Side-chain changes in a nanobody against an HPr protein

The target is the PTS HPr component phosphorylation site from Eubacteriales.

Target sequence: MIETIVLIDTMEKIKKFNVACQHHMGDVTVCSGRNIADGKELYKYRIDGKSILGLYSLDLSTPVKVEIEGDIDEELKSVINEMIA

Starting nanobody sequence, numbered sequentially along the chain: QVQLQESGGGLVAAGGSLRLSCAASGNDFKIVETGWYRQAPGKERELVASISSRGRINYADSVKGRFTISRDNAKNTVYLAMASLKPEDTAVYYCAAEILFLVDGLYVAPTSDFYWGQGTQVTVSS

This is the structural model for those sequences.
Amino acid sequence: MIETIVLIDTMEKIKKFNVACQHHMGDVTVCSGRNIADGKELYKYRIDGKSILGLYSLDLSTPVKVEIEGDIDEELKSVINEMIA
Amino acid sequence: QVQLQESGGGLVAAGGSLRLSCAASGNDFKIVETGWYRQAPGKERELVASISSRGRINYADSVKGRFTISRDNAKNTVYLAMASLKPEDTAVYYCAAEILFLVDGLYVAPTSDFYWGQGTQVTVSS
């Protein structure tokens, strides 16, 4: 499983990210509700990256953790690098 | 591998000032966010201030208006300017950072834990 941190700060980026997730062979989980007060990354919510309705619930102003199961393809890799926090 | 190195601690009289530095060194990394944390004897560690790669800044209420966090991108260094220091500010100060590493063309978080410096003592005498 690969983990990374992105900022998906526009609706255009949400749609692009969702398309890449839907094409990906494996689960993509988006963790939101970020808190660093304890000196580690804690996230309150887990959202399915393949669910466009789930992604529309994101707070666009804060970074999210992306957990990727399976071998990442070039499309998803390119999208993540574009949005890296 | 990334190392965080704090400097700038010391003994200062109440009302005085200090500037802490946190220098990051290593290869093929990107810092998402850096935080200054402090821990006084017998107390839990608390976040004092944070700054993100995109420039978002947060302060603990206890230090607002007295402490200023900033970043020098050219030096990979984050600073904490501390003014109007009080004895209650006495603690070991740590910098900690959320770091991504470049692996096979992708920046990844290999752990959920932050990377920590060794700490620097700040003592404010009354």
């Amino acid at each position: 499983m690969i983990e990374t941190i992105v900022l998906i700060d526009t609706m255009e980026k949400i749609k692009k990210f969702n398309v890449a997730c839907q094409h990906h062979m494996g689960d993509v989980t988006v963790c939101s509700g970020r808190n660093i007060a304890d000196g580690k990354e804690l996230y309150k919510y887990r959202i399915d990256g393949k669910s466009i309705l789930g992604l529309y619930s994101l707070d666009l102003s804060t970074p999210v953790k992306v957990e990727i199961e399976g071998d990442i393809d070039e499309e998803l890799k390119s999208v993540i690098n574009e949005m890296i926090a | 591998q990334v190392q965080l190195q704090e400097s700038g601690g010391g003994l200062v009289a109440a009302g005085g000032s200090l500037r802490l530095s946190c220098a990051a060194s290593g290869n093929d990394f990107k810092i998402v966010e850096t935080g200054w944390y402090r821990q006084a004897p017998g107390k839990e560690r608390e976040l004092v201030a944070s700054i993100s790669s995109r420039g978002r800044i947060n302060y603990a209420d206890s230090v607002k208006g007295r402490f200023t966090i900033s970043r020098d991108n050219a030096k990979n260094t984050v600073y904490l300017a501390m003014a109007s220091l009080k004895p209650e500010d006495t603690a070991v100060y740590y910098c900690a950072a959320e770091i991504l590493f470049l692996v096979d063309g992708l920046y990844v978080a290999p752990t959920s834990d932050f990377y920590w410096g060794q700490g620097t003592q700040v003592t404010v005498s009354s």

All structures and binding outcomes described here are computed predictions rather than measurements.

1. Problem: Ser50, in the binder's CDR2, only grazes the target's Ile36. What does Ser50Met do? Solution: The calculation rates the mutant about level with the starting design, which remains the current lead. Methionine does reach far enough to rest against Ile36, but this added hydrophobic contact brings no clear benefit.

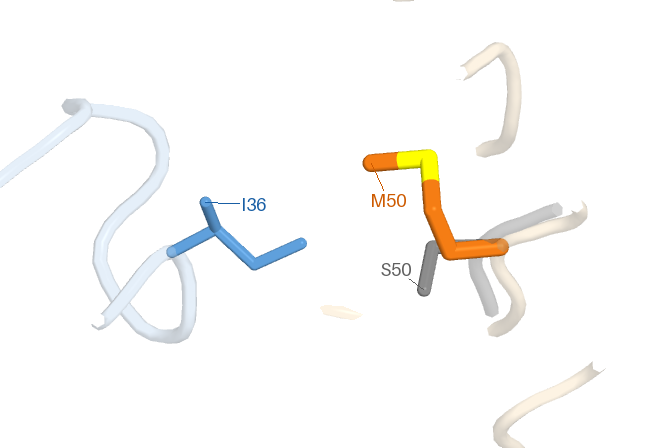
Ser50Met beside target Ile36, with the old side chain in gray, the new one in orange and the target in blue. These views use one predicted model apiece and draw its polar contacts as dashes; a bond that most other predictions lack is treated as absent in the text.

2. Problem: Phe114, in the binder's CDR3, lies against a target loop at Ile36, Gly39, Lys40 and Glu41. How does Phe114Tyr, which adds a hydroxyl, fare? Solution: It is strongly disfavored by the calculation, and no reliable binding pose emerges. The site may have no place for a polar group at the tip of the ring, though there are no contacts to confirm this.

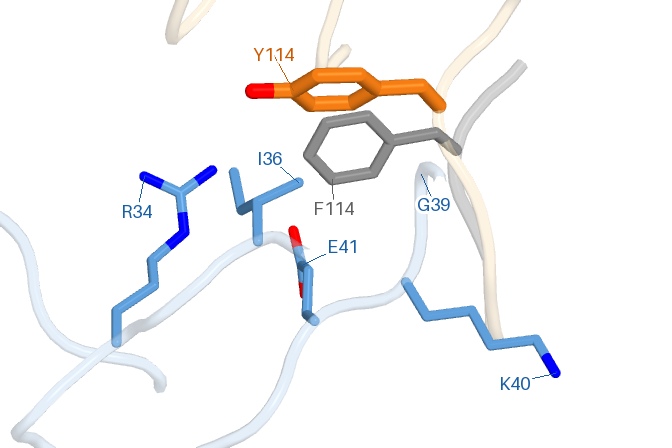
Phe114Tyr with target Arg34, Ile36, Gly39, Lys40 and Glu41.

3. Problem: The binder's Val32, in CDR1, touches target Ile5 and Ala85, while its Ala109, in CDR3, shares a backbone hydrogen bond with target Glu3. What follows from Val32Thr+Ala109Leu? Solution: The mutant is favored and becomes the current lead. Thr32 keeps only the Ala85 contact, while Leu109 retains the backbone bond and lies across Glu3 and Ile5. Target Asp38 gains a salt bridge to binder Arg45 and contacts with binder Tyr37 and Trp116, while binder Lys30 eases off target Ile84. Leucine plausibly covers the target strand better than alanine, but neither change is tested alone.

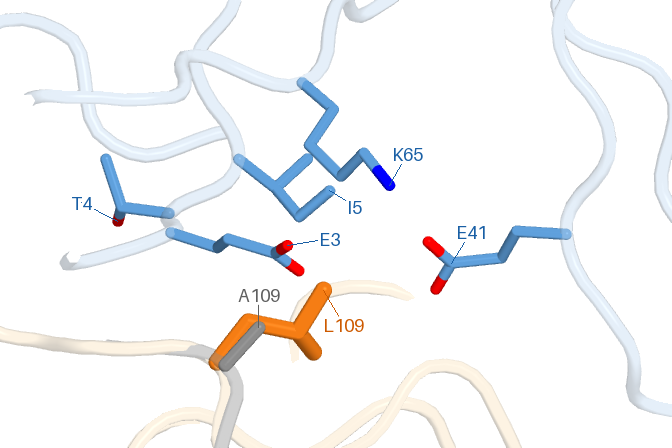
Ala109Leu with target Glu3, Thr4, Ile5, Glu41 and Lys65.

4. Problem: The binder's Glu98, in CDR3, forms a salt bridge with target Arg34 and touches target Ile5, but also presses against the target's like-charged Glu41. What happens when Glu98Ala removes the charge? Solution: The calculation strongly disfavors it. The nanobody adopts a different pose, with Ala98 just brushing target Ile52. The salt bridge and packing probably matter more than any repulsion from Glu41.

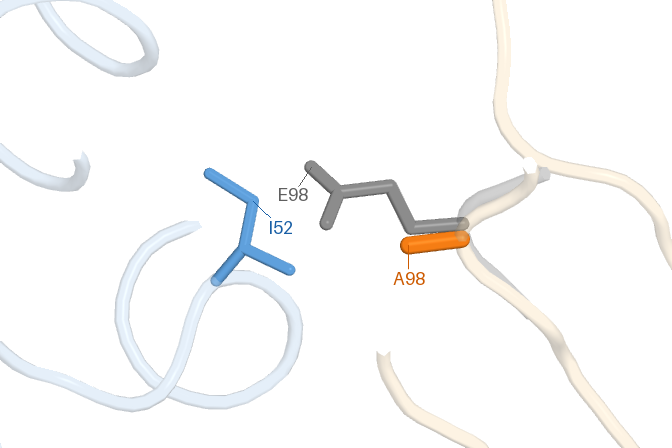
Glu98Ala near target Ile52, with the old binder laid onto the new pose.

5. Problem: The binder's Asn58, in CDR2, has no consistent contact with the target. Does Asn58Ser matter? Solution: The calculation has no real preference, and the current lead stays. Serine finds no steady partner either, which likely explains the indifference.

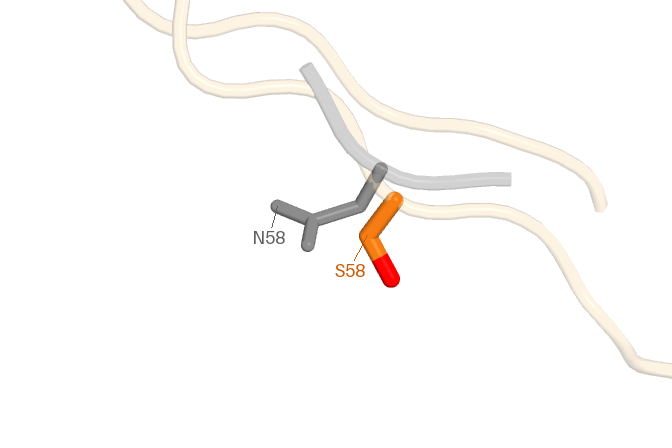
Asn58Ser, with no target residue near enough to draw.

6. Problem: The binder's Glu33, in CDR1, leans on target Ile36, and its Glu98 meets target Ile5, Arg34 and Glu41. What comes of replacing both acids in Glu33Ile+Glu98His? Solution: This mutant is heavily disfavored and yields no dependable pose. Losing the negative charge beside Arg34 is a plausible cause, in keeping with Glu98Ala, but the change at position 33 may contribute.

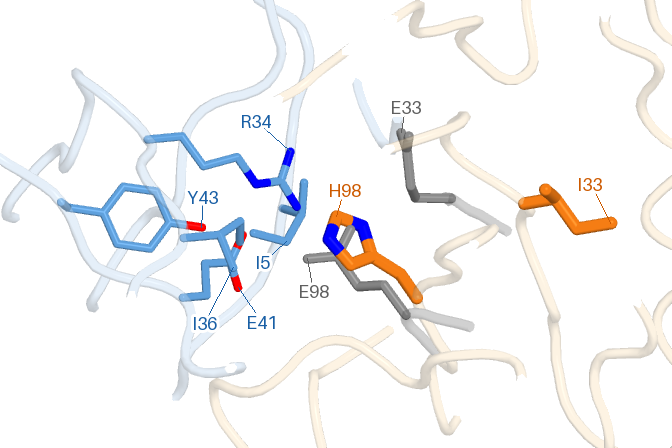
Glu33Ile+Glu98His with target Ile5, Arg34, Ile36, Glu41 and Tyr43.

7. Problem: The binder's Arg54, in CDR2, rests on target Leu7, pairs with target Asp9 and hydrogen-bonds to the backbone of target Ile84, although the target's positive Lys13 is close by. How does Arg54Thr compare? Solution: It is disfavored by the calculation. Threonine loses the polar interactions and scarcely reaches Leu7, so it seems too short for this position.

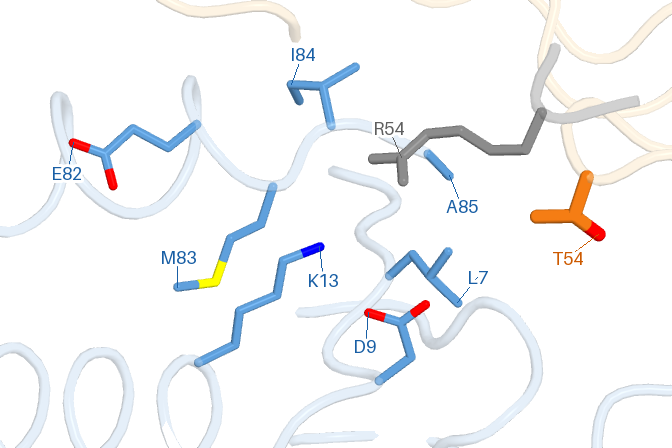
Arg54Thr with nearby target residues, including Leu7, Asp9, Lys13 and Ile84.

8. Problem: In the binder's CDR3, Leu106 sits against Lys77 and Ile80 of a target helix. Binder Phe114 covers target Ile36, Gly39 and Glu41, with a backbone bond to Gly39. What does Leu106Ile+Phe114Leu do? Solution: The calculation disfavors it by a wide margin. Both new residues keep the old partners, so their own contacts do not explain the result. Elsewhere, binder Glu33 leaves target Ile36, and binder Tyr37 and Arg45 leave target Asp38, suggesting a subtly altered fit that either change could cause.

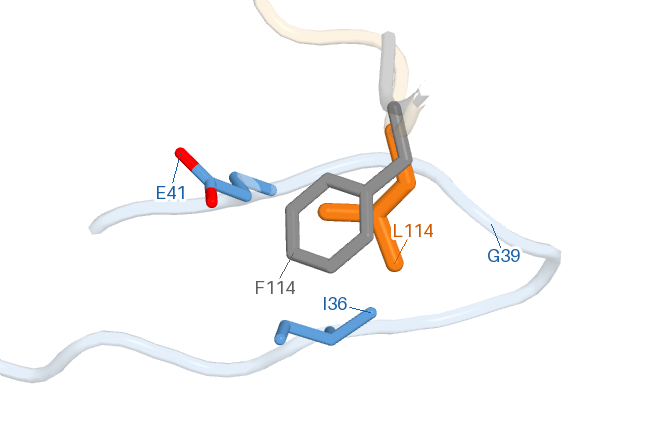
Phe114Leu with target Ile36, Gly39 and Glu41.

9. Problem: The binder's Lys30, in CDR1, skims target Ile84, and its Ser53, in CDR2, hydrogen-bonds to the backbone of target Ala85. Binder Arg54 engages target Leu7, Asp9 and Ile84. What is the effect of Lys30Arg+Ser53Arg+Arg54Gln? Solution: The calculation favors it, and all three changes enter the current lead. Arg30 settles against Ile84 and bonds to the Ala85 backbone, Arg53 only grazes Ala85, and Gln54 keeps just the Leu7 contact. The binder's framework gives up target Asp38, while its Tyr37 bonds to the backbone of target Ile36 and touches target Gly39, and its Leu47 meets Ile36. Arg30 may take over the hold on the target's C-terminus while glutamine, unlike threonine, still covers Leu7, but the credit cannot be divided.

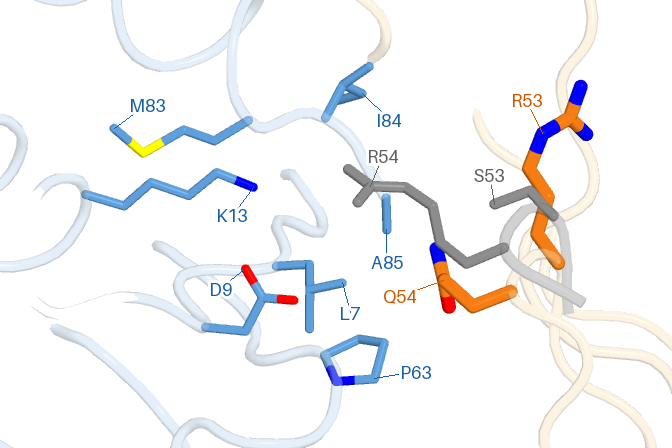
Ser53Arg+Arg54Gln with target residues including Leu7, Asp9, Lys13, Ile84 and Ala85.

10. Problem: Binder Phe114 now spans target Ile36, Gly39, Lys40 and Glu41 and makes a backbone bond to Gly39. How does the smaller, more polar ring of Phe114His perform? Solution: It is strongly disfavored. Histidine is left with a faint touch on Gly39, binder Ser112 loses its backbone bond to Glu41, and binder Leu47 leaves target Ala37. The loop appears to need more hydrophobic surface than histidine offers.

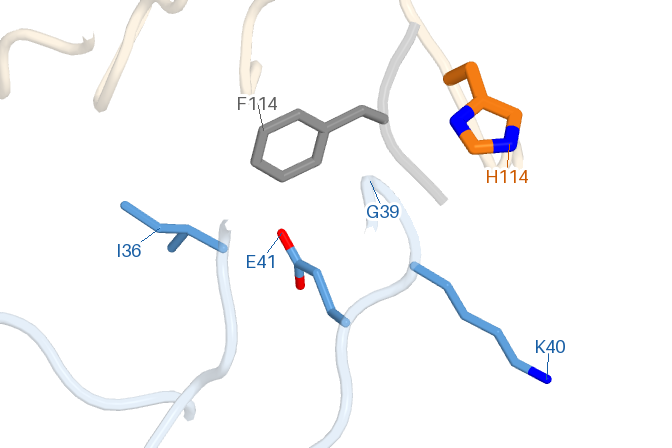
Phe114His with target Ile36, Gly39, Lys40 and Glu41.

11. Problem: With binder Phe114 still lying along target Ile36 and Gly39 to Glu41, how does the larger ring system of Phe114Trp perform? Solution: It is favored by the calculation and joins the current lead. Tryptophan preserves phenylalanine's contacts and adds a hydrogen bond to Glu41, although binder Leu47 loses target Ala37. The indole probably suits this loop because it combines a broad, flat face with a hydrogen-bond donor, placed differently from tyrosine's hydroxyl.

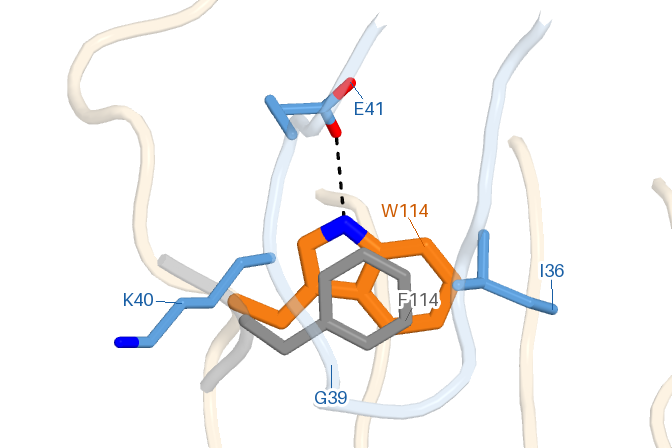
Phe114Trp with target Ile36, Gly39, Lys40 and Glu41.

12. Problem: Binder Glu98 pairs with target Arg34 and touches target Ile5 and Glu41, while binder Thr111, also in CDR3, brushes Glu41. What results from Glu98Asp+Thr111Gln? Solution: The calculation heavily disfavors the pair. Asp98 keeps the salt bridge but loses Ile5 and Glu41, and Gln111 has no lasting partner. Binder Leu109 leaves Glu41, and binder Ser112 and Trp114 lose their backbone bonds to the target loop. This suggests that length matters at position 98 as well as charge, though Gln111 may share the blame.

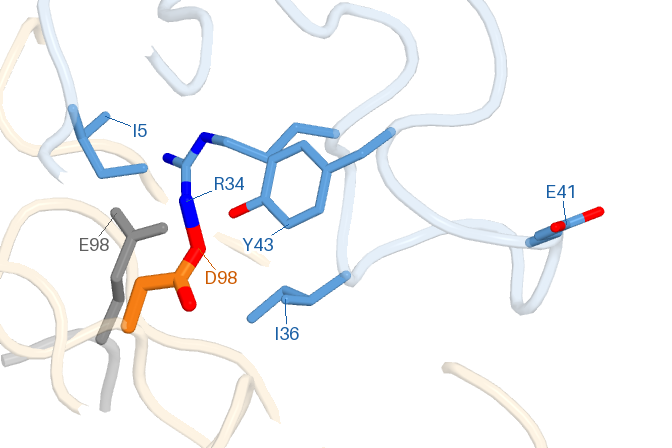
Glu98Asp with target Ile5, Arg34, Ile36, Glu41 and Tyr43.

13. Problem: Binder Arg30 holds target Ile84 and Ala85, and binder Trp114 covers target Ile36 and Gly39 to Glu41. Where does Arg30Lys+Trp114Asp land? Solution: It is strongly disfavored. Lys30 keeps Ile84, and the bond to Ala85 passes to binder Arg53. Asp114 makes no stable contact, and binder Tyr37 and Leu47 lose their hold on the loop. A small acid in place of a large ring, close to the negative Glu41, is the likelier cause, although it is not isolated here.

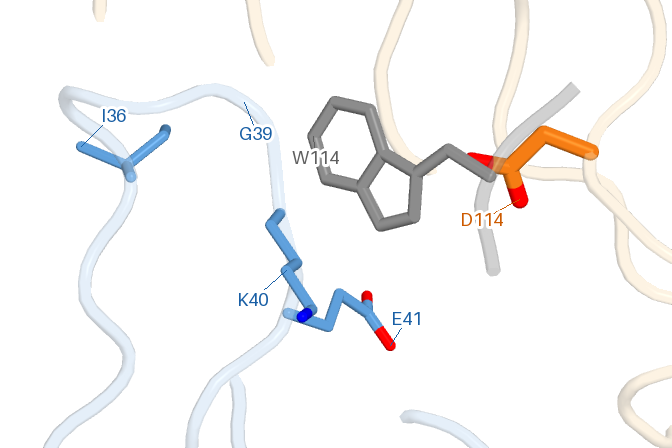
Trp114Asp with target Ile36, Gly39, Lys40 and Glu41.

14. Problem: Binder Arg53 grazes target Ala85, and the backbone of binder Asp104, in CDR3, bonds to target Lys77. Binder Leu109 lies against target Glu3, Glu41 and Lys65. What about Arg53Gln+Asp104Asn+Leu109Gly? Solution: The calculation sharply disfavors this mutant. Gln53 rests on Ala85 and Asn104 keeps the bond to Lys77, but Gly109 retains only the backbone bond to Glu3. The backbone of binder Thr111 gains a bond to Glu3, while binder Ser112 and Trp114 lose their backbone bonds to the target loop. Glycine may loosen CDR3 by removing packing and adding flexibility, though the other changes cannot be ruled out.

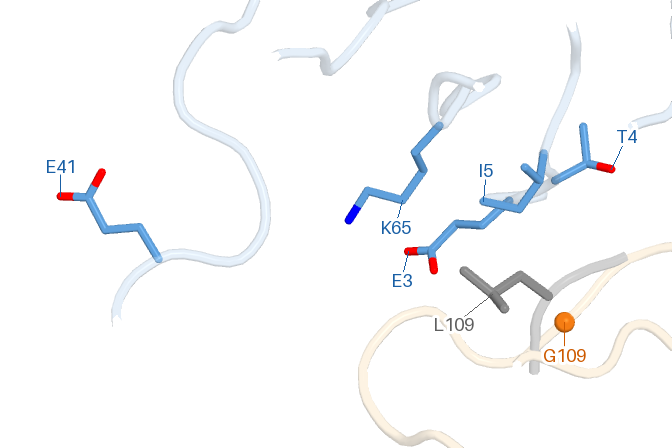
Leu109Gly with target Glu3, Thr4, Ile5, Glu41 and Lys65.

15. Problem: Binder Glu98 bridges to target Arg34, and binder Trp114 lies on the adjoining target loop, bonding to Gly39 and Glu41. How does Glu98Tyr+Trp114Leu fare? Solution: It is strongly disfavored by the calculation. The nanobody docks differently, with Tyr98 against target Lys15, Ile52 and Tyr56, and Leu114 against target Leu53 and Tyr56. Removing both the acid and the indole presumably leaves too little to hold the original pose.

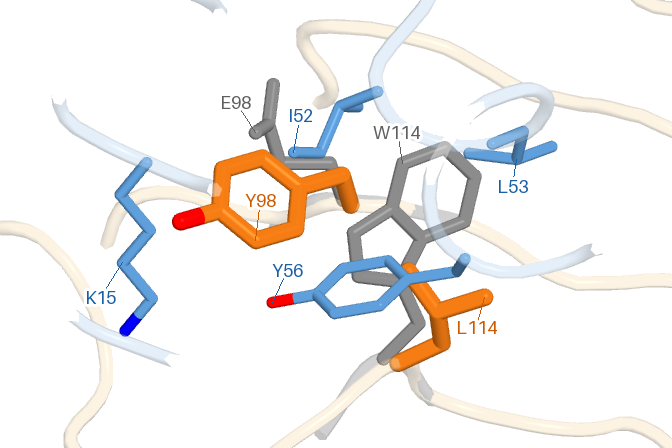
Glu98Tyr+Trp114Leu with target Lys15, Ile52, Leu53 and Tyr56, the old binder laid onto the new pose.

16. Problem: Binder Glu33 now pairs with target Arg34 and touches target Ile36. In the binder's CDR3, Ser112 shares a backbone bond with target Glu41, and Trp114 covers the same loop. What does Glu33Leu+Ser112Arg+Trp114Met bring? Solution: The calculation disfavors it. Leu33 touches Arg34 and Ile36 without a salt bridge. Arg112 trades the backbone bond for salt bridges to target Glu3 and Glu67, near the target's like-charged Lys65. Met114 keeps much of the packing but loses target Lys40 and the hydrogen bonds. The new charge pairs apparently do not repay these combined losses.

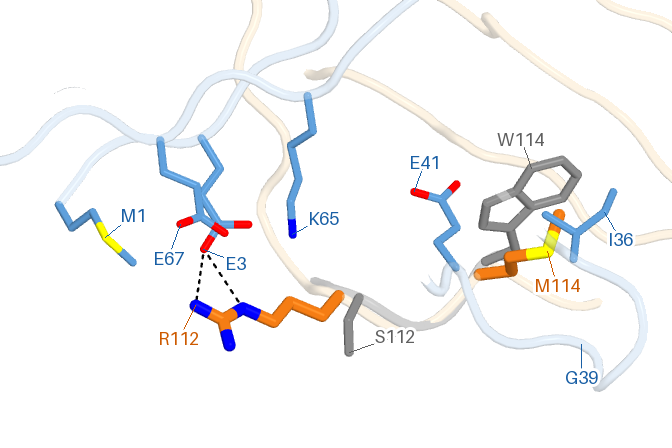
Ser112Arg+Trp114Met with target residues including Glu3, Ile36, Gly39, Glu41, Lys65 and Glu67.

17. Problem: Binder Asp104 hydrogen-bonds through its backbone to target Lys77. Does Asp104Thr make a difference? Solution: It is neither clearly favored nor disfavored, so the current lead keeps aspartate. Threonine makes the same bond, and the side chain probably matters little because the main chain supplies the contact.

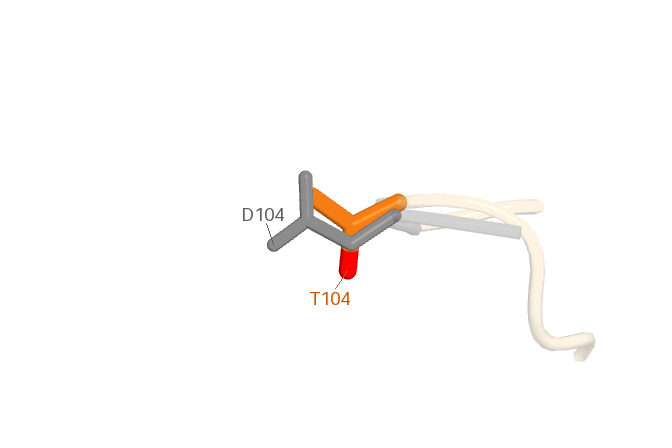
Asp104Thr, with no target residue near enough to draw.

18. Problem: Binder Tyr107, in CDR3, hydrogen-bonds through its backbone to target Thr4 and leans on target Ile84. Does Tyr107Ile make a difference? Solution: The calculation strongly disfavors it and settles on no trustworthy pose. Shorter, beta-branched isoleucine may fail to cover Ile84 or may disturb the shape of CDR3, but without a pose this is conjecture.

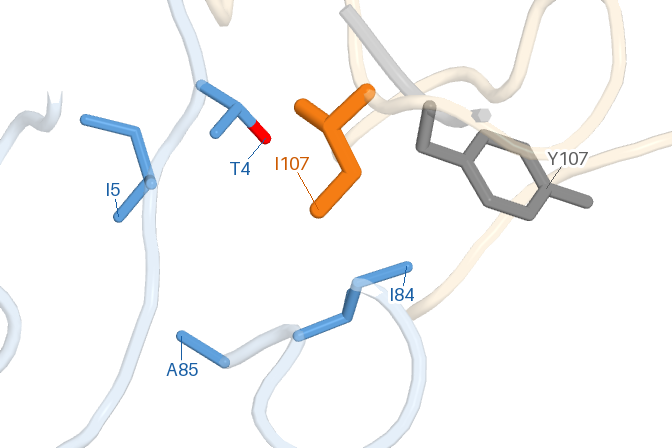
Tyr107Ile with target Thr4, Ile5, Ile84 and Ala85.

The best design overall is Lys30Arg+Val32Thr+Ser53Arg+Arg54Gln+Ala109Leu+Phe114Trp. The calculation strongly favors it over the starting nanobody and predicts its interface with confidence.

Final sequence: QVQLQESGGGLVAAGGSLRLSCAASGNDFRITETGWYRQAPGKERELVASISRQGRINYADSVKGRFTISRDNAKNTVYLAMASLKPEDTAVYYCAAEILFLVDGLYVLPTSDWYWGQGTQVTVSS

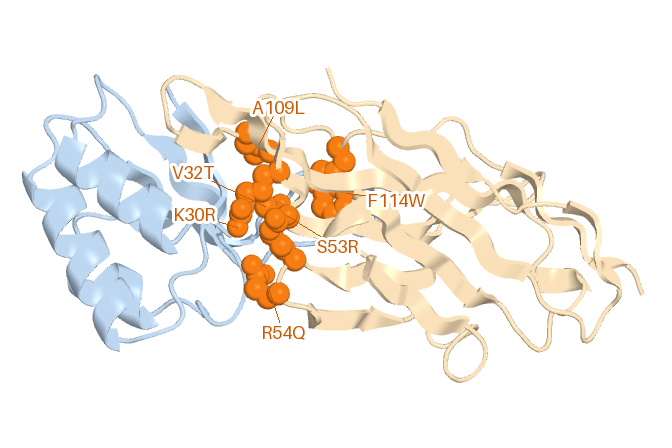
The whole final complex, with the target in pale blue, the binder in pale orange and the side chains that differ from the start as orange spheres.

What, then, does this target want from a binder? The predictions favor an interface carried mainly by CDR3. At binder position 114 they prefer a broad, largely hydrophobic aromatic face on the target loop from Ile36 to Glu41, with tryptophan ahead of phenylalanine. At binder position 98 they favor glutamate, which pairs with target Arg34 while still reaching target Ile5. They also favor keeping binder Tyr107 against target Ile84, and the preferred designs place binder Leu109 beside target Glu3. Backbone hydrogen bonds from binder positions 107, 109, 112 and 114 tie CDR3 to the target's N-terminal strand and to that loop.

Around this core, the favored combination has binder Arg30 reaching the target's C-terminus, a side chain at binder position 54 long enough to cover target Leu7, and the framework's Tyr37 and Leu47 against target Ile36. Binder positions 50, 58 and 104 tolerate the single changes tried.

The predictions argue against tyrosine or histidine at binder position 114, alanine at 98, isoleucine at 107 and threonine at 54. With less certainty, because other changes accompany them, they also argue against non-aromatic residues at 114, the other replacements tried for Glu98, and glycine at 109. Added contacts and salt bridges are no guarantee of better predicted binding, especially when CDR3 gives up its backbone bonds to the target loop.